# Design review: a minibinder for Bis(5'-nucleosyl)-tetraphosphatase

The target is Bis(5'-nucleosyl)-tetraphosphatase [asymmetrical] from Amygdalobacter, and the binder is a 65-residue minibinder.

Target sequence: MAREKSCGAIAFTCLNGVRYYVIVQQIDGHHGFPKGHVEGDESEIMTAMREIKEETGLEPKIMHGFRYEDSYLLPNKADTLKQVIYFLAEYSNQILVPQASEIKQIELLPYDEAYQRLEYYSLKRALHLAEHFLQTSK

Starting binder sequence: NESKIKKLSNEEFEILLSIRDALEKAIIIIKFENSDSDKDAQQLIKELKSISKQIEQIGKKYRNQ

Folding the sequences together gives this model.
């Protein structure tokens, strides 16, 4: 069985007491979090930080204690298991720079708008768990 | 005998989301492995979509916010 692994993060910032999530729209039009394939001997966090920087220009801080995993069979590739890992990361005072080759746009959205923007239920679930984590850890 | 369900906890809402995620993944697999003319496959897809939609409506109605 072939395997593909990607890592990224649910990135957020707080402005005037309101949490905003970084939602990327990919070239295919679907919305999600910044992520990409593991390269070489990278750890999951190394991959997540590299892909976040490449896709959004951000250098956030990974929060301890949050790791969301999704695994599924790729419908268009026989015998391929896809695994995606999302961390949770906070940033401040940084400018978003979309990677034009992969990212159509980037939006900063509060929870309810981010939730509605995400088409895939796995990503809605990841966002829900992240929001709950942030509400209960402080 | 009240039939009204109390508001869902965050954990209960998460469970409903995980079910909808699994249903969406199953629908995608069935669509890719079967012809659009396969009546049994298309009926199953329709039923799974209906279940997912019903779960979504319950989640909206009873979400604990």
């Amino acid at each position: 069985m072939a395997r593909e692994k990607s890592c990224g993060a649910i990135a957020f910032t707080c402005l005037n007491g309101v949490r905003y999530y970084v939602i990327v729209q990919q070239i295919d039009g679907h919305h999600g979090f910044p992520k990409g394939h593991v390269e070489g001997d990278e750890s999951e966090i190394m991959t997540a930080m590299r892909e976040i920087k490449e896709e959004t220009g951000l250098e956030p801080k990974i929060m301890h204690g949050f790791r969301y995993e999704d695994s599924y069979l790729l419908p268009n590739k026989a015998d391929t298991l896809k695994q995606v890992i999302y961390f949770l990361a906070e940033y401040s005072n940084q400018i978003l720079v979309p990677q034009a080759s992969e990212i159509k746009q980037i939006e900063l959205l509060p929870y309810d708008e981010a939730y509605q923007r995400l088409e895939y239920y796995s990503l809605k679930r990841a966002l829900h768990l992240a929001e709950h984590f942030l509400q209960t850890s402080k | 005998n009240e039939s009204k369900i109390k508001k869902l906890s965050n954990e209960e809402f998460e469970i409903l989301l995980s079910i909808r995620d699994a249903l969406e993944k199953a629908i995608i697999i069935i669509k890719f492995e079967n012809s659009d003319s396969d009546k049994d496959a298309q009926q199953l897809i329709k039923e799974l979509k209906s279940i997912s939609k019903q779960i979504e409506q319950i989640g909206k109605k009873y979400r604990n916010q």

The structures and the binding outcomes below all come from computational prediction; none has been measured in a laboratory.

## F32->A

F32 sits on the binder's first helix. The starting design has no dependable predicted placement on the target, so no contact can be assigned to this phenylalanine. The mutation trims its aromatic ring to a methyl group.

The F32->A variant is predicted to engage the target less strongly than the starting design does, so F32 stays. A32 has no reliable placement either, and the contacts cannot explain the drop.

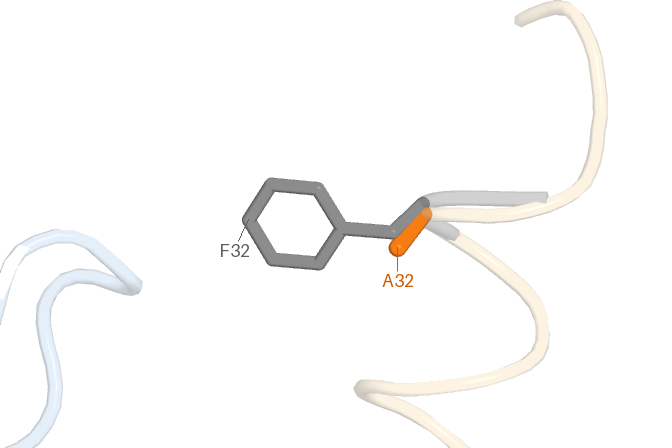
Close-up of F32->A, old side chain gray and new one orange; target residues are blue in these views, but none is close enough to be drawn here. Throughout, dashed lines are the polar contacts of just the one model drawn; some don't hold up in repeat predictions, and the text doesn't count them.

## R20->A

R20 is also on helix 1, and it too has no contact that can be trusted in the starting design. The mutation replaces a long, positively charged side chain with a small, neutral one.

The predicted outcome of R20->A for engagement of the target is a large improvement, and the variant becomes the baseline. The binder now has a usable predicted pose, with A20 resting against the target's Y121. A likely reason is that a small, uncharged residue lets the helix sit close to that tyrosine.

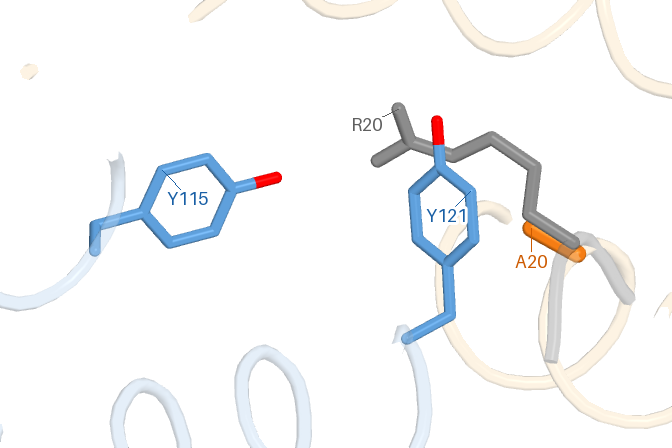
Close-up of R20->A near the target's Y115 and Y121.

## I28->Y + F32->A

Both positions lie further along helix 1. In the baseline, I28 has no steady contact with the target, while F32 packs against P75 in a target loop. One mutation adds an aromatic ring with a hydroxyl; the other removes a ring.

For the I28->Y + F32->A variant, we'd expect binding to be stronger than the baseline's, and both mutations carry forward. Y28 now packs on P75, and A32 still touches it. Elsewhere, the binder's E56 gains a hydrogen bond and packing with the target's Y115, and E24 reaches Y121, while L17 loses Y121 and R63 loses Y115. The new tyrosine may supply the aromatic contact with the proline that F32 gave before, but the two mutations are not separated here.

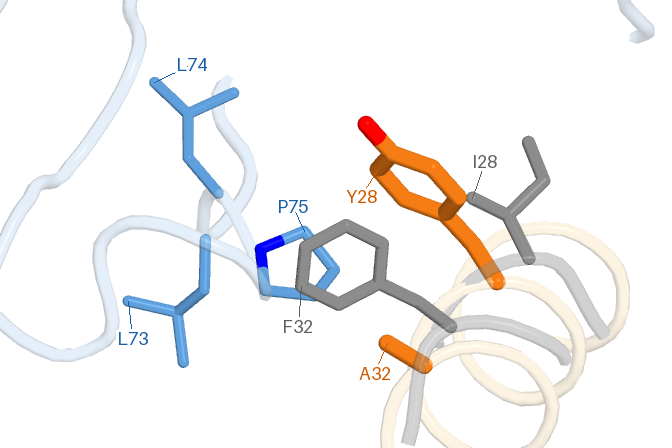
Close-up of I28->Y + F32->A beside the target's L73, L74 and P75.

## L17->Y + D21->R

L17, on helix 1, packs against the target's Y115, R125 and H128. D21, one turn along, packs on Y121 and S122 and has a like charge nearby in the target's D70. The mutations make the leucine larger and more polar, and reverse the charge at 21.

L17->Y + D21->R renders the binder far less potent at binding the target, by prediction, and the baseline stands. Neither new residue has a dependable placement. The extra bulk at 17 may not fit, but the pair cannot be split, and the arginine's opposite charge to D70 evidently does not rescue it.

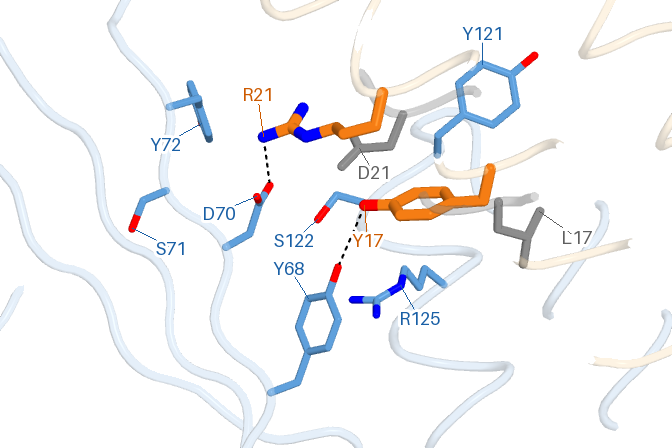
Close-up of L17->Y + D21->R, with target residues including D70, Y72, Y121 and R125.

## N10->S

N10 lies near the start of helix 1. Its backbone hydrogen-bonds to the target's H128, its side chain hydrogen-bonds to H132, and it packs on both histidines. Serine is shorter but still polar.

When N10->S is introduced into the baseline, predicted binding holds steady, and the baseline keeps its asparagine. S10 retains the backbone hydrogen bond to H128, and its side chain hydrogen-bonds to both histidines. Keeping a small polar group here probably preserves what matters.

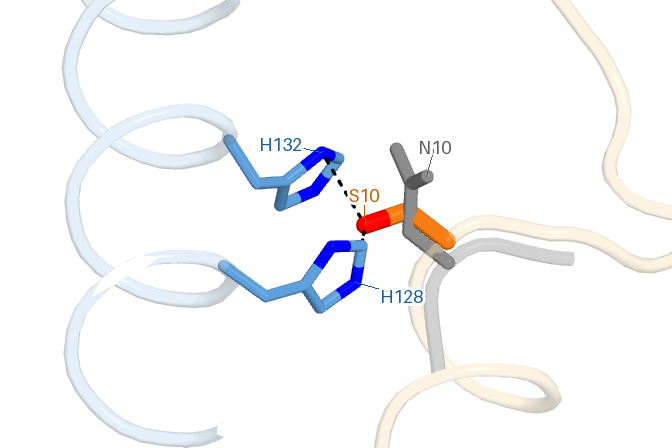
Close-up of N10->S with the target's H128 and H132.

## F13->E + K53->R

F13, on helix 1, packs its ring on the target's Y115 and H128. K53, on helix 2, makes only marginal contact with Y121. The first mutation swaps an aromatic for a negative charge; the second keeps a positive one.

Put simply, F13->E + K53->R is predicted to make this binder stick to the target far less tightly, and it is not adopted. E13 keeps H128 but loses Y115, and neighboring E14 loses its packing on H128. R53's slight contact is unchanged, so the loss of the aromatic surface at 13 is the likelier cause, though not an isolated one.

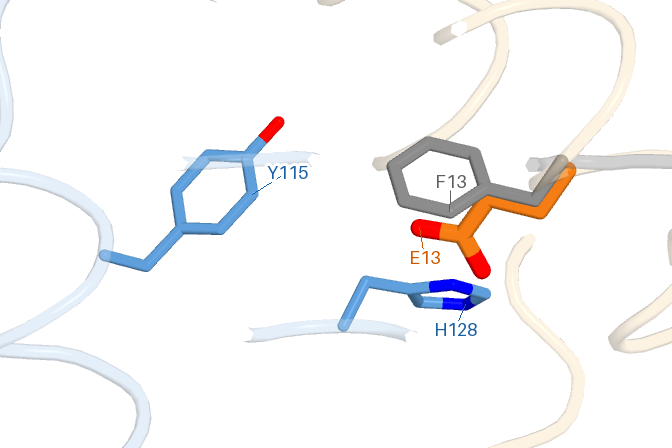
Close-up of F13->E with the target's Y115 and H128.

## E14->R + D21->E

E14, on helix 1, forms a salt bridge with the target's R125 and packs on R125, H128 and L129. D21 packs on Y121 and S122, close to the like-charged D70. Here 14 changes sign, while 21 keeps its charge on a longer side chain.

The E14->R + D21->E variant is predicted to engage the target far less strongly than the baseline does, and is set aside. Neither residue keeps a reliable placement. Arginine at 14 would face R125 with a matching positive charge, a plausible cause, but the change at 21 may contribute.

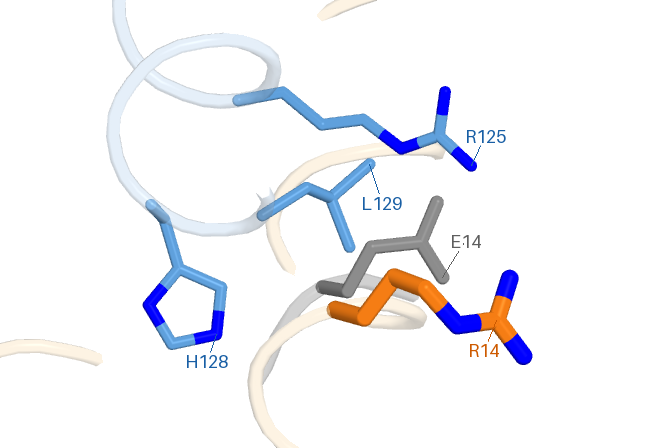
Close-up of E14->R with the target's R125, H128 and L129.

## E56->A

E56 is on helix 2. It hydrogen-bonds to the target's Y115 and Y121, packs on both, and forms a salt bridge with K124. Alanine can keep little more than some packing.

The predicted outcome of E56->A for engagement of the target is a large loss, and E56 stays. A56 touches only Y121. With a single mutation made, the drop belongs to this position, most likely through the missing charge and hydrogen bonds.

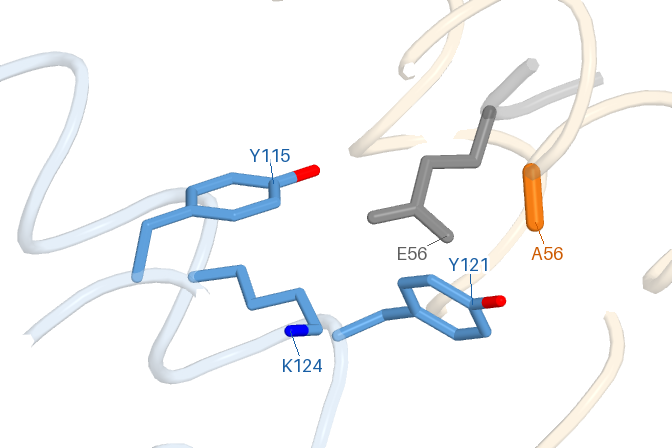
Close-up of E56->A with the target's Y115, Y121 and K124.

## N10->S + K60->L

N10 has the histidine contacts described earlier. K60, on helix 2, packs on the target's Y115. The second mutation turns a charged side chain into a greasy one.

For the N10->S + K60->L variant, we'd expect binding to be stronger than the baseline's, and both mutations carry forward. S10 again holds H128 and H132, L60 still packs on Y115, and R63 gains a salt bridge with the target's D112. Since N10->S alone changes nothing appreciable, the gain probably depends on K60->L, whose nonpolar side chain suits the face of a tyrosine.

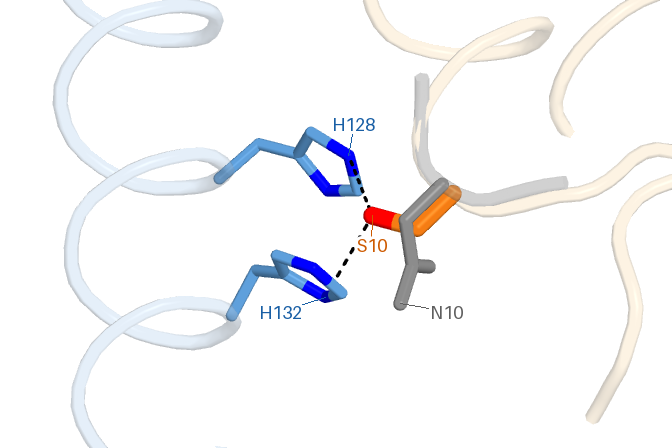
Close-up of N10->S, from the N10->S + K60->L design, with the target's H128 and H132.

## E24->Q

E24, on helix 1, packs on the target's Y120 and Y121, and its side chain hydrogen-bonds to the backbone of Y121. Glutamine is similar in size but carries no charge.

E24->Q renders the binder neither more nor less potent at binding the target, by prediction, and the baseline keeps E24. Q24 retains those contacts and adds a hydrogen bond to the backbone of E119, while Y28 loses Y72 and L74. Polarity and size seem to be enough here without the charge.

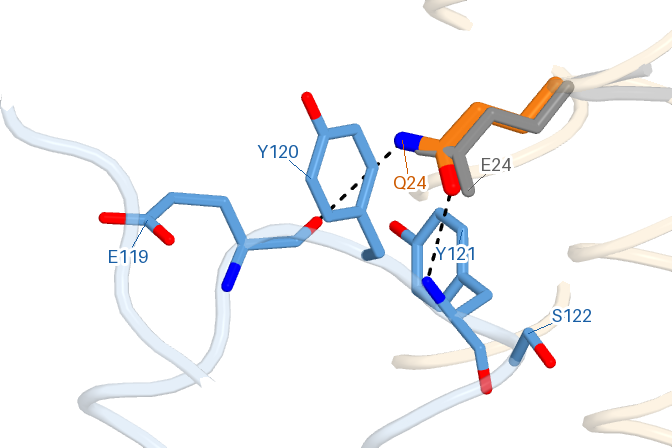
Close-up of E24->Q with the target's E119, Y120, Y121 and S122.

## R63->F

R63 lies in the loop after helix 2 and forms a salt bridge with the target's D112. Phenylalanine offers an aromatic ring instead of a charge.

When R63->F is introduced into the baseline, predicted binding holds steady, and R63 remains. F63 gives up the salt bridge and packs on H128. One contact may simply offset the other.

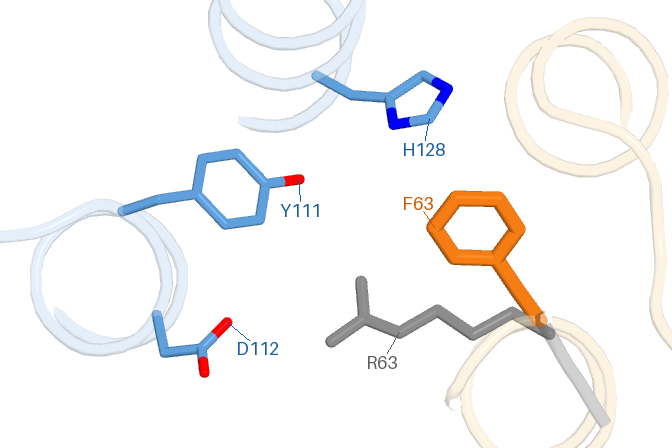
Close-up of R63->F with the target's Y111, D112 and H128.

## S18->D

S18, on helix 1, packs on the target's R125. Aspartate is slightly larger and negatively charged.

Put simply, S18->D is predicted to make this binder stick to the target far less tightly, and S18 stays. D18 still packs on R125, but E14 loses its packing there. L17 gains Y121 and R63 gains Y115, while Y28 loses Y72 and L74. Opposite charges at 18 and R125 would ordinarily help, so the contacts do not account for the size of this loss.

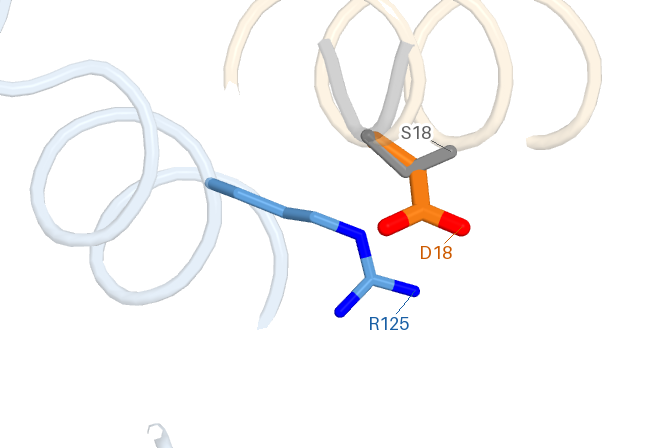
Close-up of S18->D with the target's R125.

## L17->A + L60->I

L17 packs on the target's Y115, R125 and H128; L60 packs on Y115 from helix 2. One mutation removes most of a side chain, and the other only reshapes one.

The L17->A + L60->I variant is predicted to engage the target far less strongly than the baseline does, and neither mutation is kept. Both residues lose any dependable placement. The lost nonpolar bulk at 17 is a reasonable suspect, but the pair leaves the shares unknown.

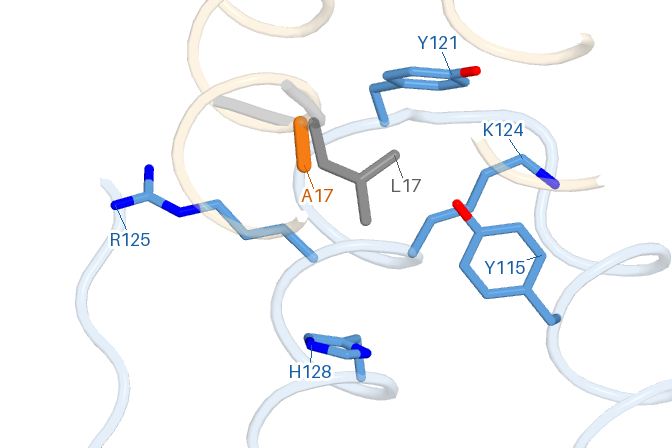
Close-up of L17->A with target residues including Y115, R125 and H128.

## F13->Y

F13 packs on the target's Y115 and H128. Tyrosine keeps the ring and adds a hydroxyl.

The predicted outcome of F13->Y for engagement of the target is a large loss, and F13 stays. Y13 keeps both packing contacts and even gains a hydrogen bond to Y115; S52 gains Y121, while Y28 loses Y72 and L74. The contacts alone do not explain the result, though added polarity at 13 may be poorly tolerated.

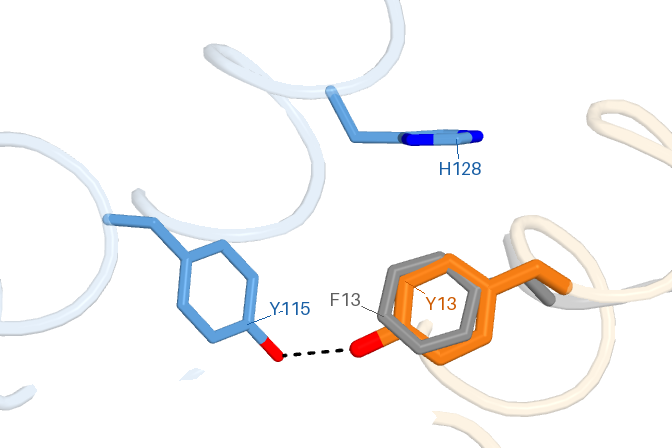
Close-up of F13->Y with the target's Y115 and H128.

## K53->M + E56->L

K53 makes slight contact with the target's Y121. E56 hydrogen-bonds to Y115 and Y121, bridges to K124, and packs on all three. Both mutations replace charge with nonpolar bulk.

For the K53->M + E56->L variant, we'd expect binding to be much weaker than the baseline's, and the baseline stands. Neither residue keeps a reliable placement. Losing the negative charge at 56 is the likelier reason, in line with E56->A, though K53->M is not tested alone.

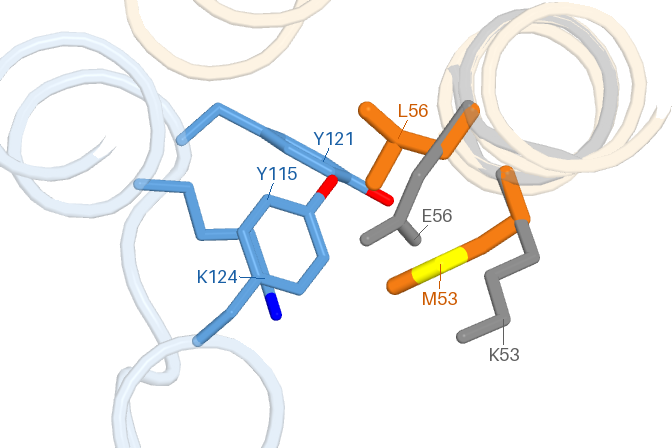
Close-up of K53->M + E56->L with the target's Y115, Y121 and K124.

## A20->F + E24->R

A20 packs on the target's Y121. E24 packs on Y120 and Y121, and its side chain hydrogen-bonds to the backbone of Y121. The mutations add a large ring at 20 and reverse the charge at 24.

A20->F + E24->R renders the binder far less potent at binding the target, by prediction, and is not adopted. Neither residue keeps a dependable placement. Bulk at 20 may crowd the tyrosine, but the arginine at 24 could matter as much.

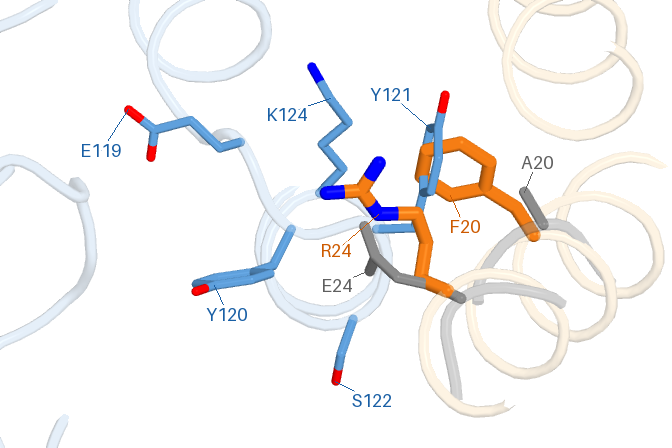
Close-up of A20->F + E24->R with target residues including Y120, Y121 and K124.

## The final design

The best predicted design carries N10->S, R20->A, I28->Y, F32->A and K60->L, and its computed binding is far stronger than the starting design's.

Final binder sequence: NESKIKKLSSEEFEILLSIADALEKAIYIIKAENSDSDKDAQQLIKELKSISKQIEQIGLKYRNQ

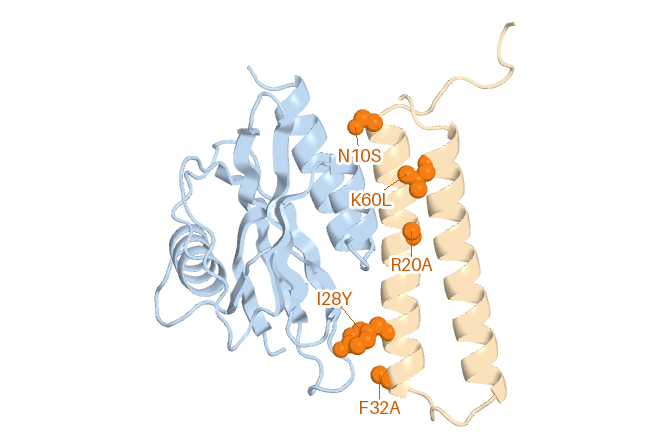
The whole final complex, target pale blue and binder pale orange, with side chains that differ from the start as orange spheres.

## What this target wants from a binder

The predictions favor a helix with a nonpolar stripe against the target's Y115 and H128. Position 13 calls for phenylalanine, since both polar replacements fare much worse. Leucine is the best residue seen at 17, though both alternatives arrived with other mutations. Leucine at 60 appears to suit Y115 better than lysine.

Around that stripe, charge needs to match. Glutamate at 56 is the best-supported case, serving Y115, Y121 and K124. Glutamate at 14 pairs with R125, and K25 with D70, though neither is tested alone. Position 18 should stay a small serine.

Near Y121, a small residue at 20 is favored over arginine, and probably over phenylalanine. Position 24 accepts glutamate or glutamine; arginine there is doubtful. Tyrosine at 28 with alanine at 32 works as a pair beside P75, even though F32->A alone looks unfavorable in the starting design.

Positions 10 and 63 are more forgiving: asparagine or serine serves at 10, and arginine or phenylalanine at 63. D21 sits near the like-charged D70, but its replacements were tried only in losing pairs, so it remains an open question. Above all, the predictions advise against polarity at 13, loss of the acid at 56, and the assumption that an extra contact means tighter binding.